# Reading a nanobody interface with a death-on-curing toxin

The surface this nanobody covers is largely helical, with loops along its edges and a mixture of charged and hydrophobic side chains. It belongs to a death-on-curing family toxin from a type II toxin-antitoxin system of Coriobacteriia. The structures here, and every effect on binding, come from computational prediction rather than laboratory measurement.

Target sequence, possibly a single domain: MIRPIEPLDKETILEIHRRKIAHFGGLDGVRDEGLLEAALAQPWQGFGGTELYPSIEEKAARLGYEVISQHPFADGNKRTGAAVIGVLLRAHGYRFKPRTEEFYDMVYGIADGSKSYDDLVSFVRANALR

Starting nanobody: QVQLQESGGGLVQPGGSLRLSCAASGRTSSIIAMSWFRQAPGKEREFVAVAIGSRGSTFYADSVQGRFTVSRDDAKNTVYLQMNSLKPEDTAVYYCAIIRDYDGFDSDDYWGQGTQVTVSS

Computed backbone of the complex, before any changes:
């Protein structure tokens, strides 16, 4: 049984982001600290002791979605969002090997509003195999 | 092209301790996470612990929380698993895994050969 991951701490996502900026360029830094904190907390939200996102697939999708759609960083939000999805899933033993073009299209669709969180969670479930 | 070398497994009595090590060599610059998994005979491989980032988040399976500690030495590309208060149900082959991430869209993972841990009276 795979235990749901605790919230990814802020320093870890900052490290992932710095690596994207160092490798691909763009403005370093956090654009909105409040949005970053909210994105990190969202996957573990719940009501009355019931989690809104009980599976790792849902948590990974929610975190990635918030980073891509809310733009907490100055640049690199798409790459950082994609990276946190893949890292969370693979670190928990899933084989997450979507076709690169399909993953790219999903992430860009979230950024431009044409793809929803539900689209993303369906994509993750179709591509995250044990 | 990453090679993983686990060590530190063995036979131990219930209540005892072991420390596993896993050193990565080769193309290590993209490593973002280092994990431990285990597989008992006749069971599916299960998550044990992960260290994400060089000094970042650590997470544990419920069955090992409070007994096991994962840590990493990023300079040595090595992850450790300190296992305390071992129980017979901890008997398994323990695998090290690493996650490399390049651009967020294309990433890969590598797995070690495993090291046997046996907890028996």
């Amino acid at each position: 049984m795979i235990r749901p991951i605790e919230p990814l701490d802020k320093e870890t996502i900052l490290e992932i982001h710095r690596r994207k900026i160092a490798h691909f360029g763009g403005l370093d830094g956090v654009r909105d600290e409040g949005l970053l904190e909210a994105a990190l907390a969202q996957p573990w939200q719940g009501f009355g002791g019931t989690e809104l996102y009980p599976s790792i697939e849902e948590k990974a999708a929610r975190l990635g979605y918030e980073v891509i759609s809310q733009h907490p960083f100055a640049d690199g939000n798409k790459r950082t969002g994609a990276a946190v999805i893949g890292v969370l899933l693979r670190a928990h033993g899933y084989r997450f090997k979507p076709r690169t073009e399909e993953f790219y299209d999903m992430v860009y669709g979230i950024a431009d509003g044409s793809k929803s969180y539900d689209d993303l969670v369906s994509f993750v479930r179709a591509n995250a195999l044990r | 092209q990453v090679q993983l070398q686990e060590s530190g497994g063995g036979l131990v009595q219930p209540g005892g301790s072991l420390r596993l090590s896993c050193a990565a060599s080769g193309r290590t610059s993209s490593i973002i996470a280092m994990s431990w998994f285990r597989q008992a005979p006749g069971k599916e491989r299960e998550f044990v612990a992960v260290a994400i980032g060089s000094r970042g988040s650590t997470f544990y399976a419920d069955s090992v929380q409070g007994r096991f500690t994962v840590s990493r030495d990023d300079a040595k590309n090595t992850v450790y698993l300190q296992m305390n208060s071992l129980k017979p149900e901890d008997t398994a082959v323990y695998y090290c895994a690493i996650i490399r991430d390049y651009d967020g869209f294309d990433s890969d993972d590598y797995w070690g050969q495993g090291t046997q841990v046996t907890v028996s009276s």

Residues are numbered sequentially along each chain, without an antibody numbering scheme. Mutations are always in the binder, and each candidate is built from and compared with the working design, the best so far.

## The binding loops and the target's helices

Binder V50 rests against the target's A91, while binder F105 lies among the target's R79, A82, F103, Y104 and V107. What happens when V50T and F105Y give each a hydroxyl? The candidate is predicted to bind more tightly and becomes the working design. T50 adds a hydrogen bond to the backbone of target A91, and Y105 keeps most of the ring's packing. The new bond may help, though the mutations are not tested separately.

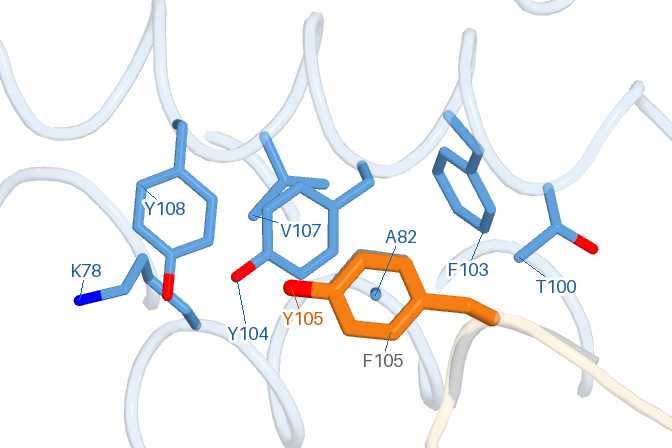
F105Y near target A82, F103, Y104 and V107, with the old side chain gray, the new one orange and target residues blue. In every panel, a dashed line is a polar contact in that particular model; only those that persist from model to model count as bonds in the text.

The backbone of binder I31 hydrogen-bonds to target R19, and binder S107 bonds to target R90 and K97. How do I31L and S107G fare together? Predicted affinity falls, so neither is kept. L31 has no steady contact and G107 only grazes target K97, suggesting that the lost bonds matter.

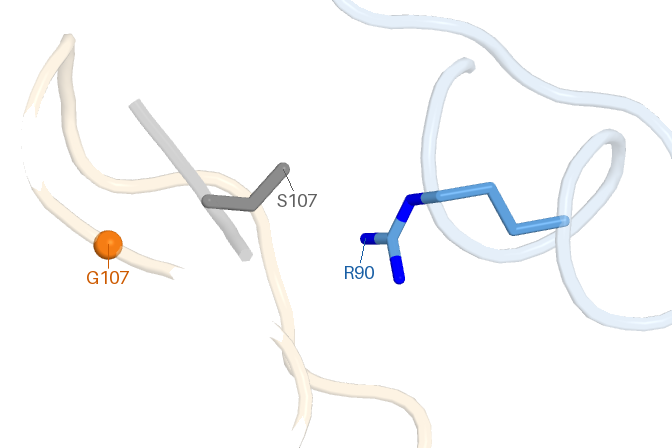
S107G beside target R90.

What about I31W, Y102E and Y105I, which alter that R19 contact, a residue whose backbone bonds to target K20, and the ring beside target F103? This candidate is expected to be a weaker binder and is dropped. W31 preserves its bond, but E102 loses steady contact and I105 moves toward target P98 and T100. Isoleucine may cover the hydrophobic patch less well than a ring.

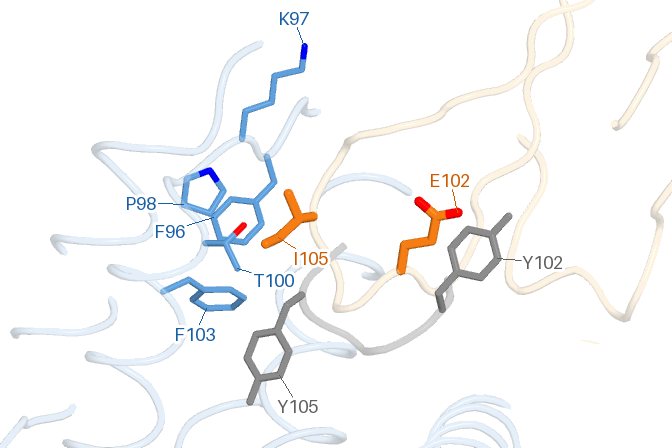
Y105I and Y102E near target P98, T100 and F103, with the old binder laid onto the new pose.

Binder G53 grazes target T12 and E15, binder D108 grazes target R90, and binder D109 forms a salt bridge with that arginine. What follows from G53T, D108Y and D109P? Predicted affinity is about unchanged, and the working design stays. The pose shifts, the salt bridge disappears and binder S54 loses its bonds to target E15. The contacts do not explain why this costs so little.

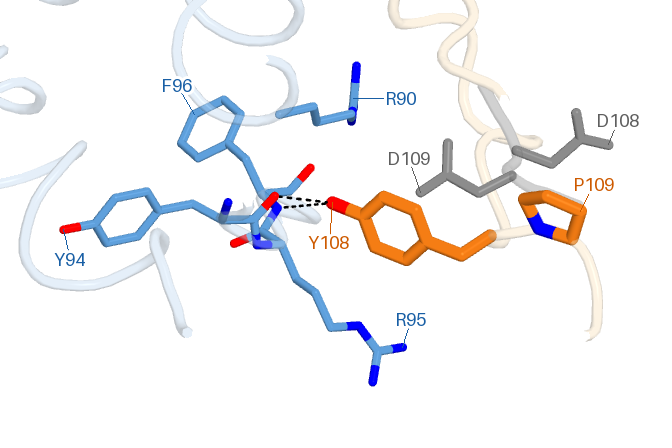
D108Y and D109P near target R90 and R95, with the old binder laid onto the new pose.

Binder D103 lies against target F24. What does removing its side chain with D103G do? The candidate is predicted to bind far more tightly and takes over as the working design. G103 only brushes target F24 and R79, but the pose shifts, bringing binder S35 and F37 against target R90. Glycine probably relieves an awkward meeting of charge and aromatic ring, or lets CDR3 bend more comfortably.

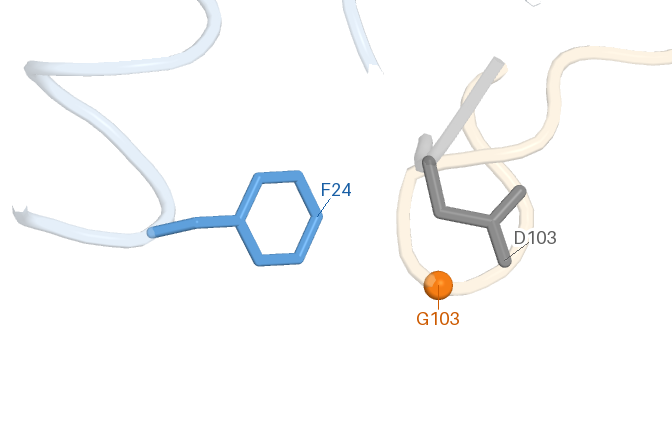
D103G beside target F24, with the old binder laid onto the new pose.

## Around target R19 and K20

Binder S29 makes slight contact with target R19 and H23, as binder G53 does with target E15 and R19. What is the effect of S29D with G53P? Predicted affinity drops, and both are discarded. D29 finds no steady partner. P53 presses against target R19 while binder I32 loses its packing on target I16 and R19, so one contact may displace better ones.

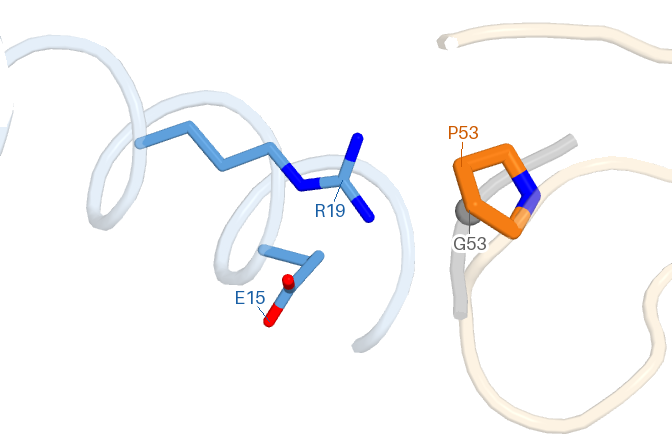
G53P beside target E15 and R19.

Binder G104 skims target K20, F24, R79 and A82. How does G104P fare there? The candidate is predicted to bind more weakly, so glycine stays. P104 gains a backbone bond to target K20 and packing against target F24 and R79, but binder Y105 slips off target A82 and F103. The stiffer loop seems to misplace its neighboring ring.

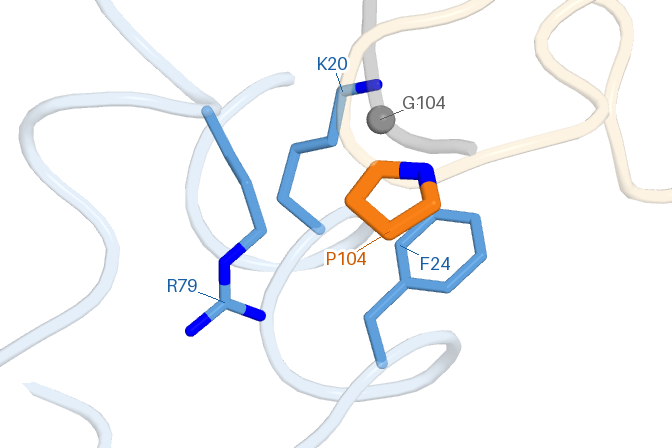
G104P among target K20, F24 and R79.

Binder I32 nestles against target I16, R19 and V87, while binder A97 just reaches target R90. What do I32Y and A97D bring? Predicted affinity falls sharply, and the pair is rejected. D97 forms a salt bridge with target R90, but Y32 loses target V87. Tyrosine may fit poorly, or the new charge may be costly to bury.

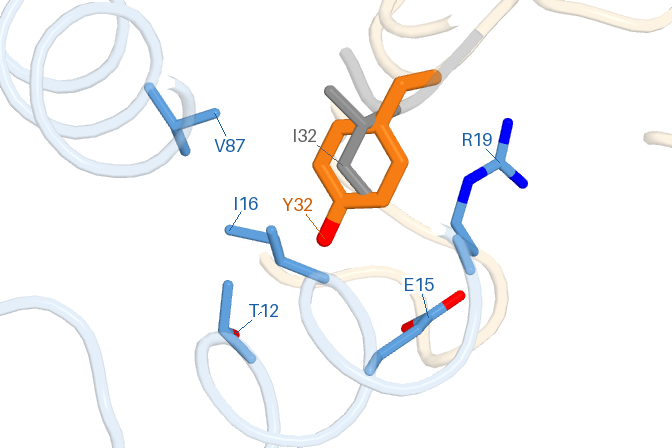
I32Y near target I16, R19 and V87.

What if I32Y comes instead with G53Y and A97P, at the positions grazing target E15, R19 and R90? A weaker binder is expected, and the working design stands. Y32 now reaches target K20 and V87 but leaves I16. Y53 lies on target E15 and R19, while binder S54 loses its backbone bond to target E15. The two rings may crowd this helix.

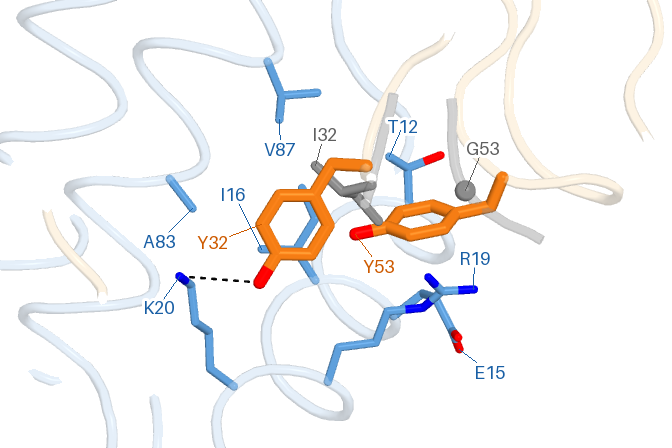
I32Y and G53Y near target E15, I16, R19, K20 and V87.

## The CDR2 face and the CDR3 contacts

Binder S29 brushes target R19 and H23, binder S57 hydrogen-bonds to target T12, and binder Y105 covers target A82, F103, Y104 and V107. How do S29R, S57W and Y105P compare? The candidate is predicted to bind much more weakly and is set aside. R29 gains nothing, W57 trades its bond for packing on target P7 and L8, and P105 retains just F103 of that patch. Losing the aromatic ring is a plausible contributor.

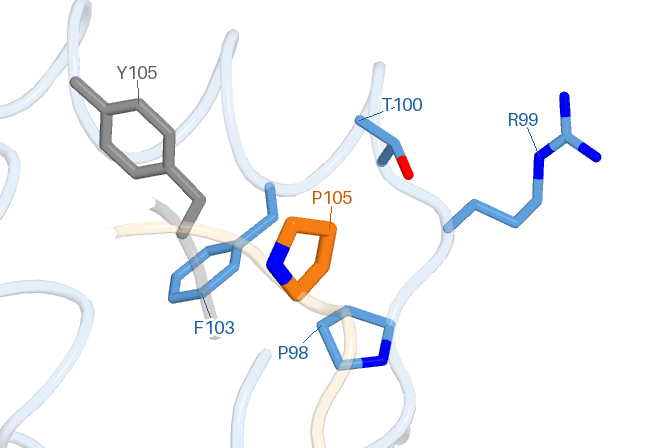
Y105P near target P98, T100 and F103, with the old binder laid onto the new pose.

In the working design, binder T50 touches target R90, and binder D108 forms a salt bridge with it and a backbone bond with target F96. What happens with T50V and D108E, plus Y105F on the hydrophobic patch? Predicted affinity plunges, and none is carried forward. The pose shifts, V50 rests on target A91 and E108 hardly reaches target R90. F105 still covers its patch, which casts more suspicion on the other mutations.

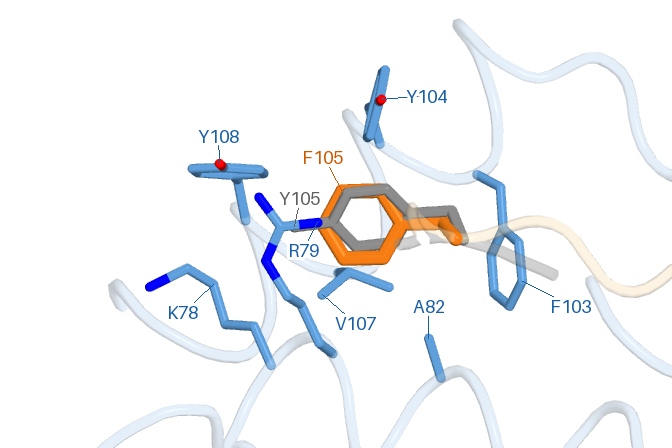
Y105F among target R79, A82, F103, Y104, V107 and Y108.

Binder F59 sits against target L8 and A91. How does F59L do alongside the same ring change, Y105F? This is expected to be a far weaker binder, so it is passed over. In a shifted pose, L59 touches target E6 and H92 instead, while F105 remains well seated. Leucine may be too small to span the original hydrophobic surface.

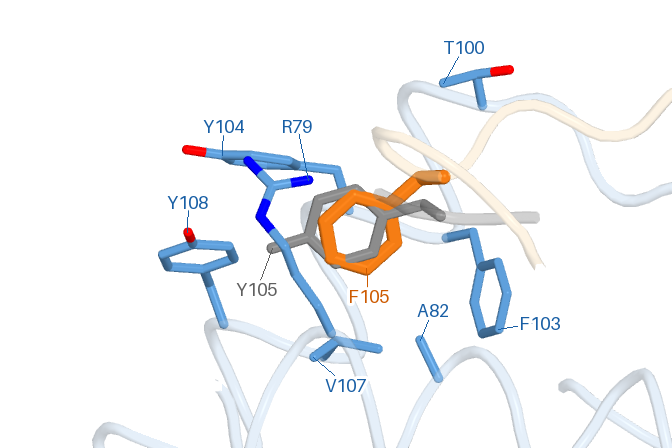
Y105F near target A82, F103, Y104, V107 and Y108.

Binder I31 still bonds to target R19, and binder I99 leans on target V87 and R90. What comes of I31V and I99T, again with Y105F on the patch? Predicted affinity rises, and all three enter the working design. V31 keeps the backbone bond, T99 hydrogen-bonds to target R90, and F105 adds packing on target R79 and a backbone bond to target T100. A polar partner may suit the arginine, though no mutation can be credited alone.

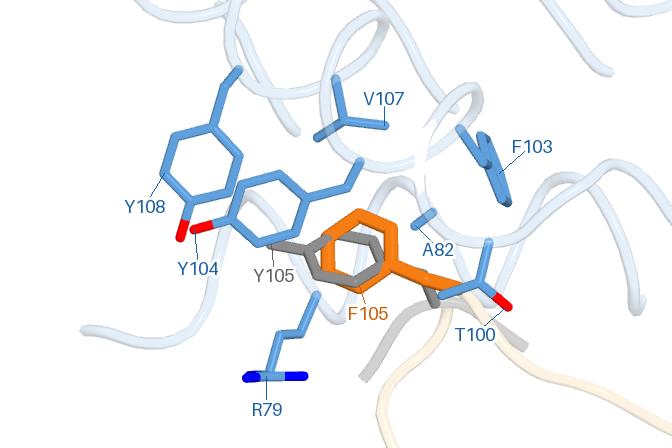
Y105F near target R79, T100, F103, Y104 and V107.

Binder I52 fits against target V87 and A91, and binder D109 now forms salt bridges with target R90 and R95. Where do I52L and D109S lead? The candidate is predicted to bind far more weakly and is not retained. L52 keeps that packing and adds target T12, but S109 loses steady contact, and binder R45 comes close to the like-charged target R95. Charge balance may matter here, although an earlier candidate tolerated losing D109 in a different setting.

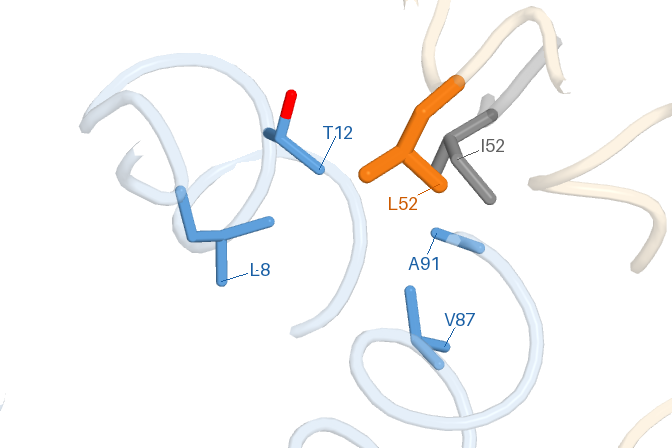
I52L among target L8, T12, V87 and A91.

Binder T50 hydrogen-bonds to the backbone of target R90 and touches target A91. What does T50K do? Predicted affinity falls steeply, and threonine stays. No reliable pose emerges, so the new contacts are unknown. A long, positive side chain probably cannot fit where valine and threonine do, next to an arginine.

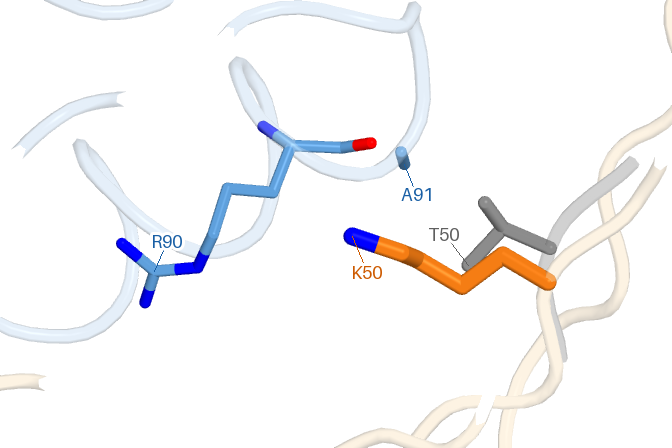
T50K beside target R90 and A91.

## What this target wants

The best design carries I31V, V50T, I99T and D103G, with F105 restored. It is expected to be a far stronger binder than the start, and its interface is modelled with confidence.

Final nanobody: QVQLQESGGGLVQPGGSLRLSCAASGRTSSVIAMSWFRQAPGKEREFVATAIGSRGSTFYADSVQGRFTVSRDDAKNTVYLQMNSLKPEDTAVYYCAITRDYGGFDSDDYWGQGTQVTVSS

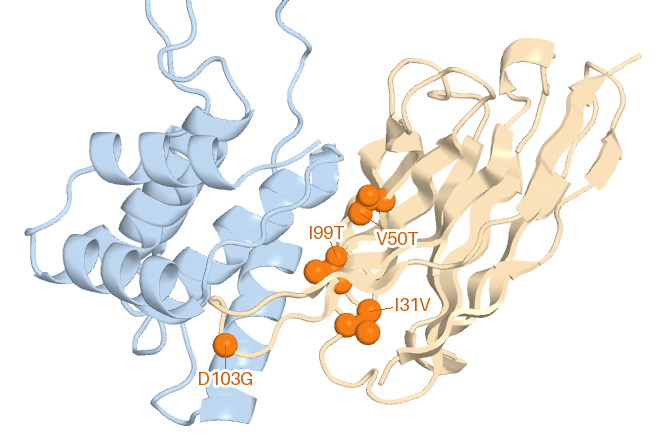
The final complex, with the target pale blue, the binder pale orange and side chains that differ from the start as orange spheres.

The predictions favor an aromatic ring at binder position 105, over the target's A82, F103, Y104 and V107, and glycines at binder positions 103 and 104. They also favor polar and acidic partners around the target's R90 and R95, supplied by binder T50, T99, S107 and D109. Binder I32, I52 and F59 provide hydrophobic packing across the target's I16, V87, A91 and L8, while binder V31, S54 and D101 engage target R19, E15 and K20, respectively.

The clearest things to avoid, each tested alone, are binder lysine at 50, aspartate at 103 and proline at 104. Combined mutations also argue, less directly, against tyrosine at 32 and against giving up the rings at 59 and 105.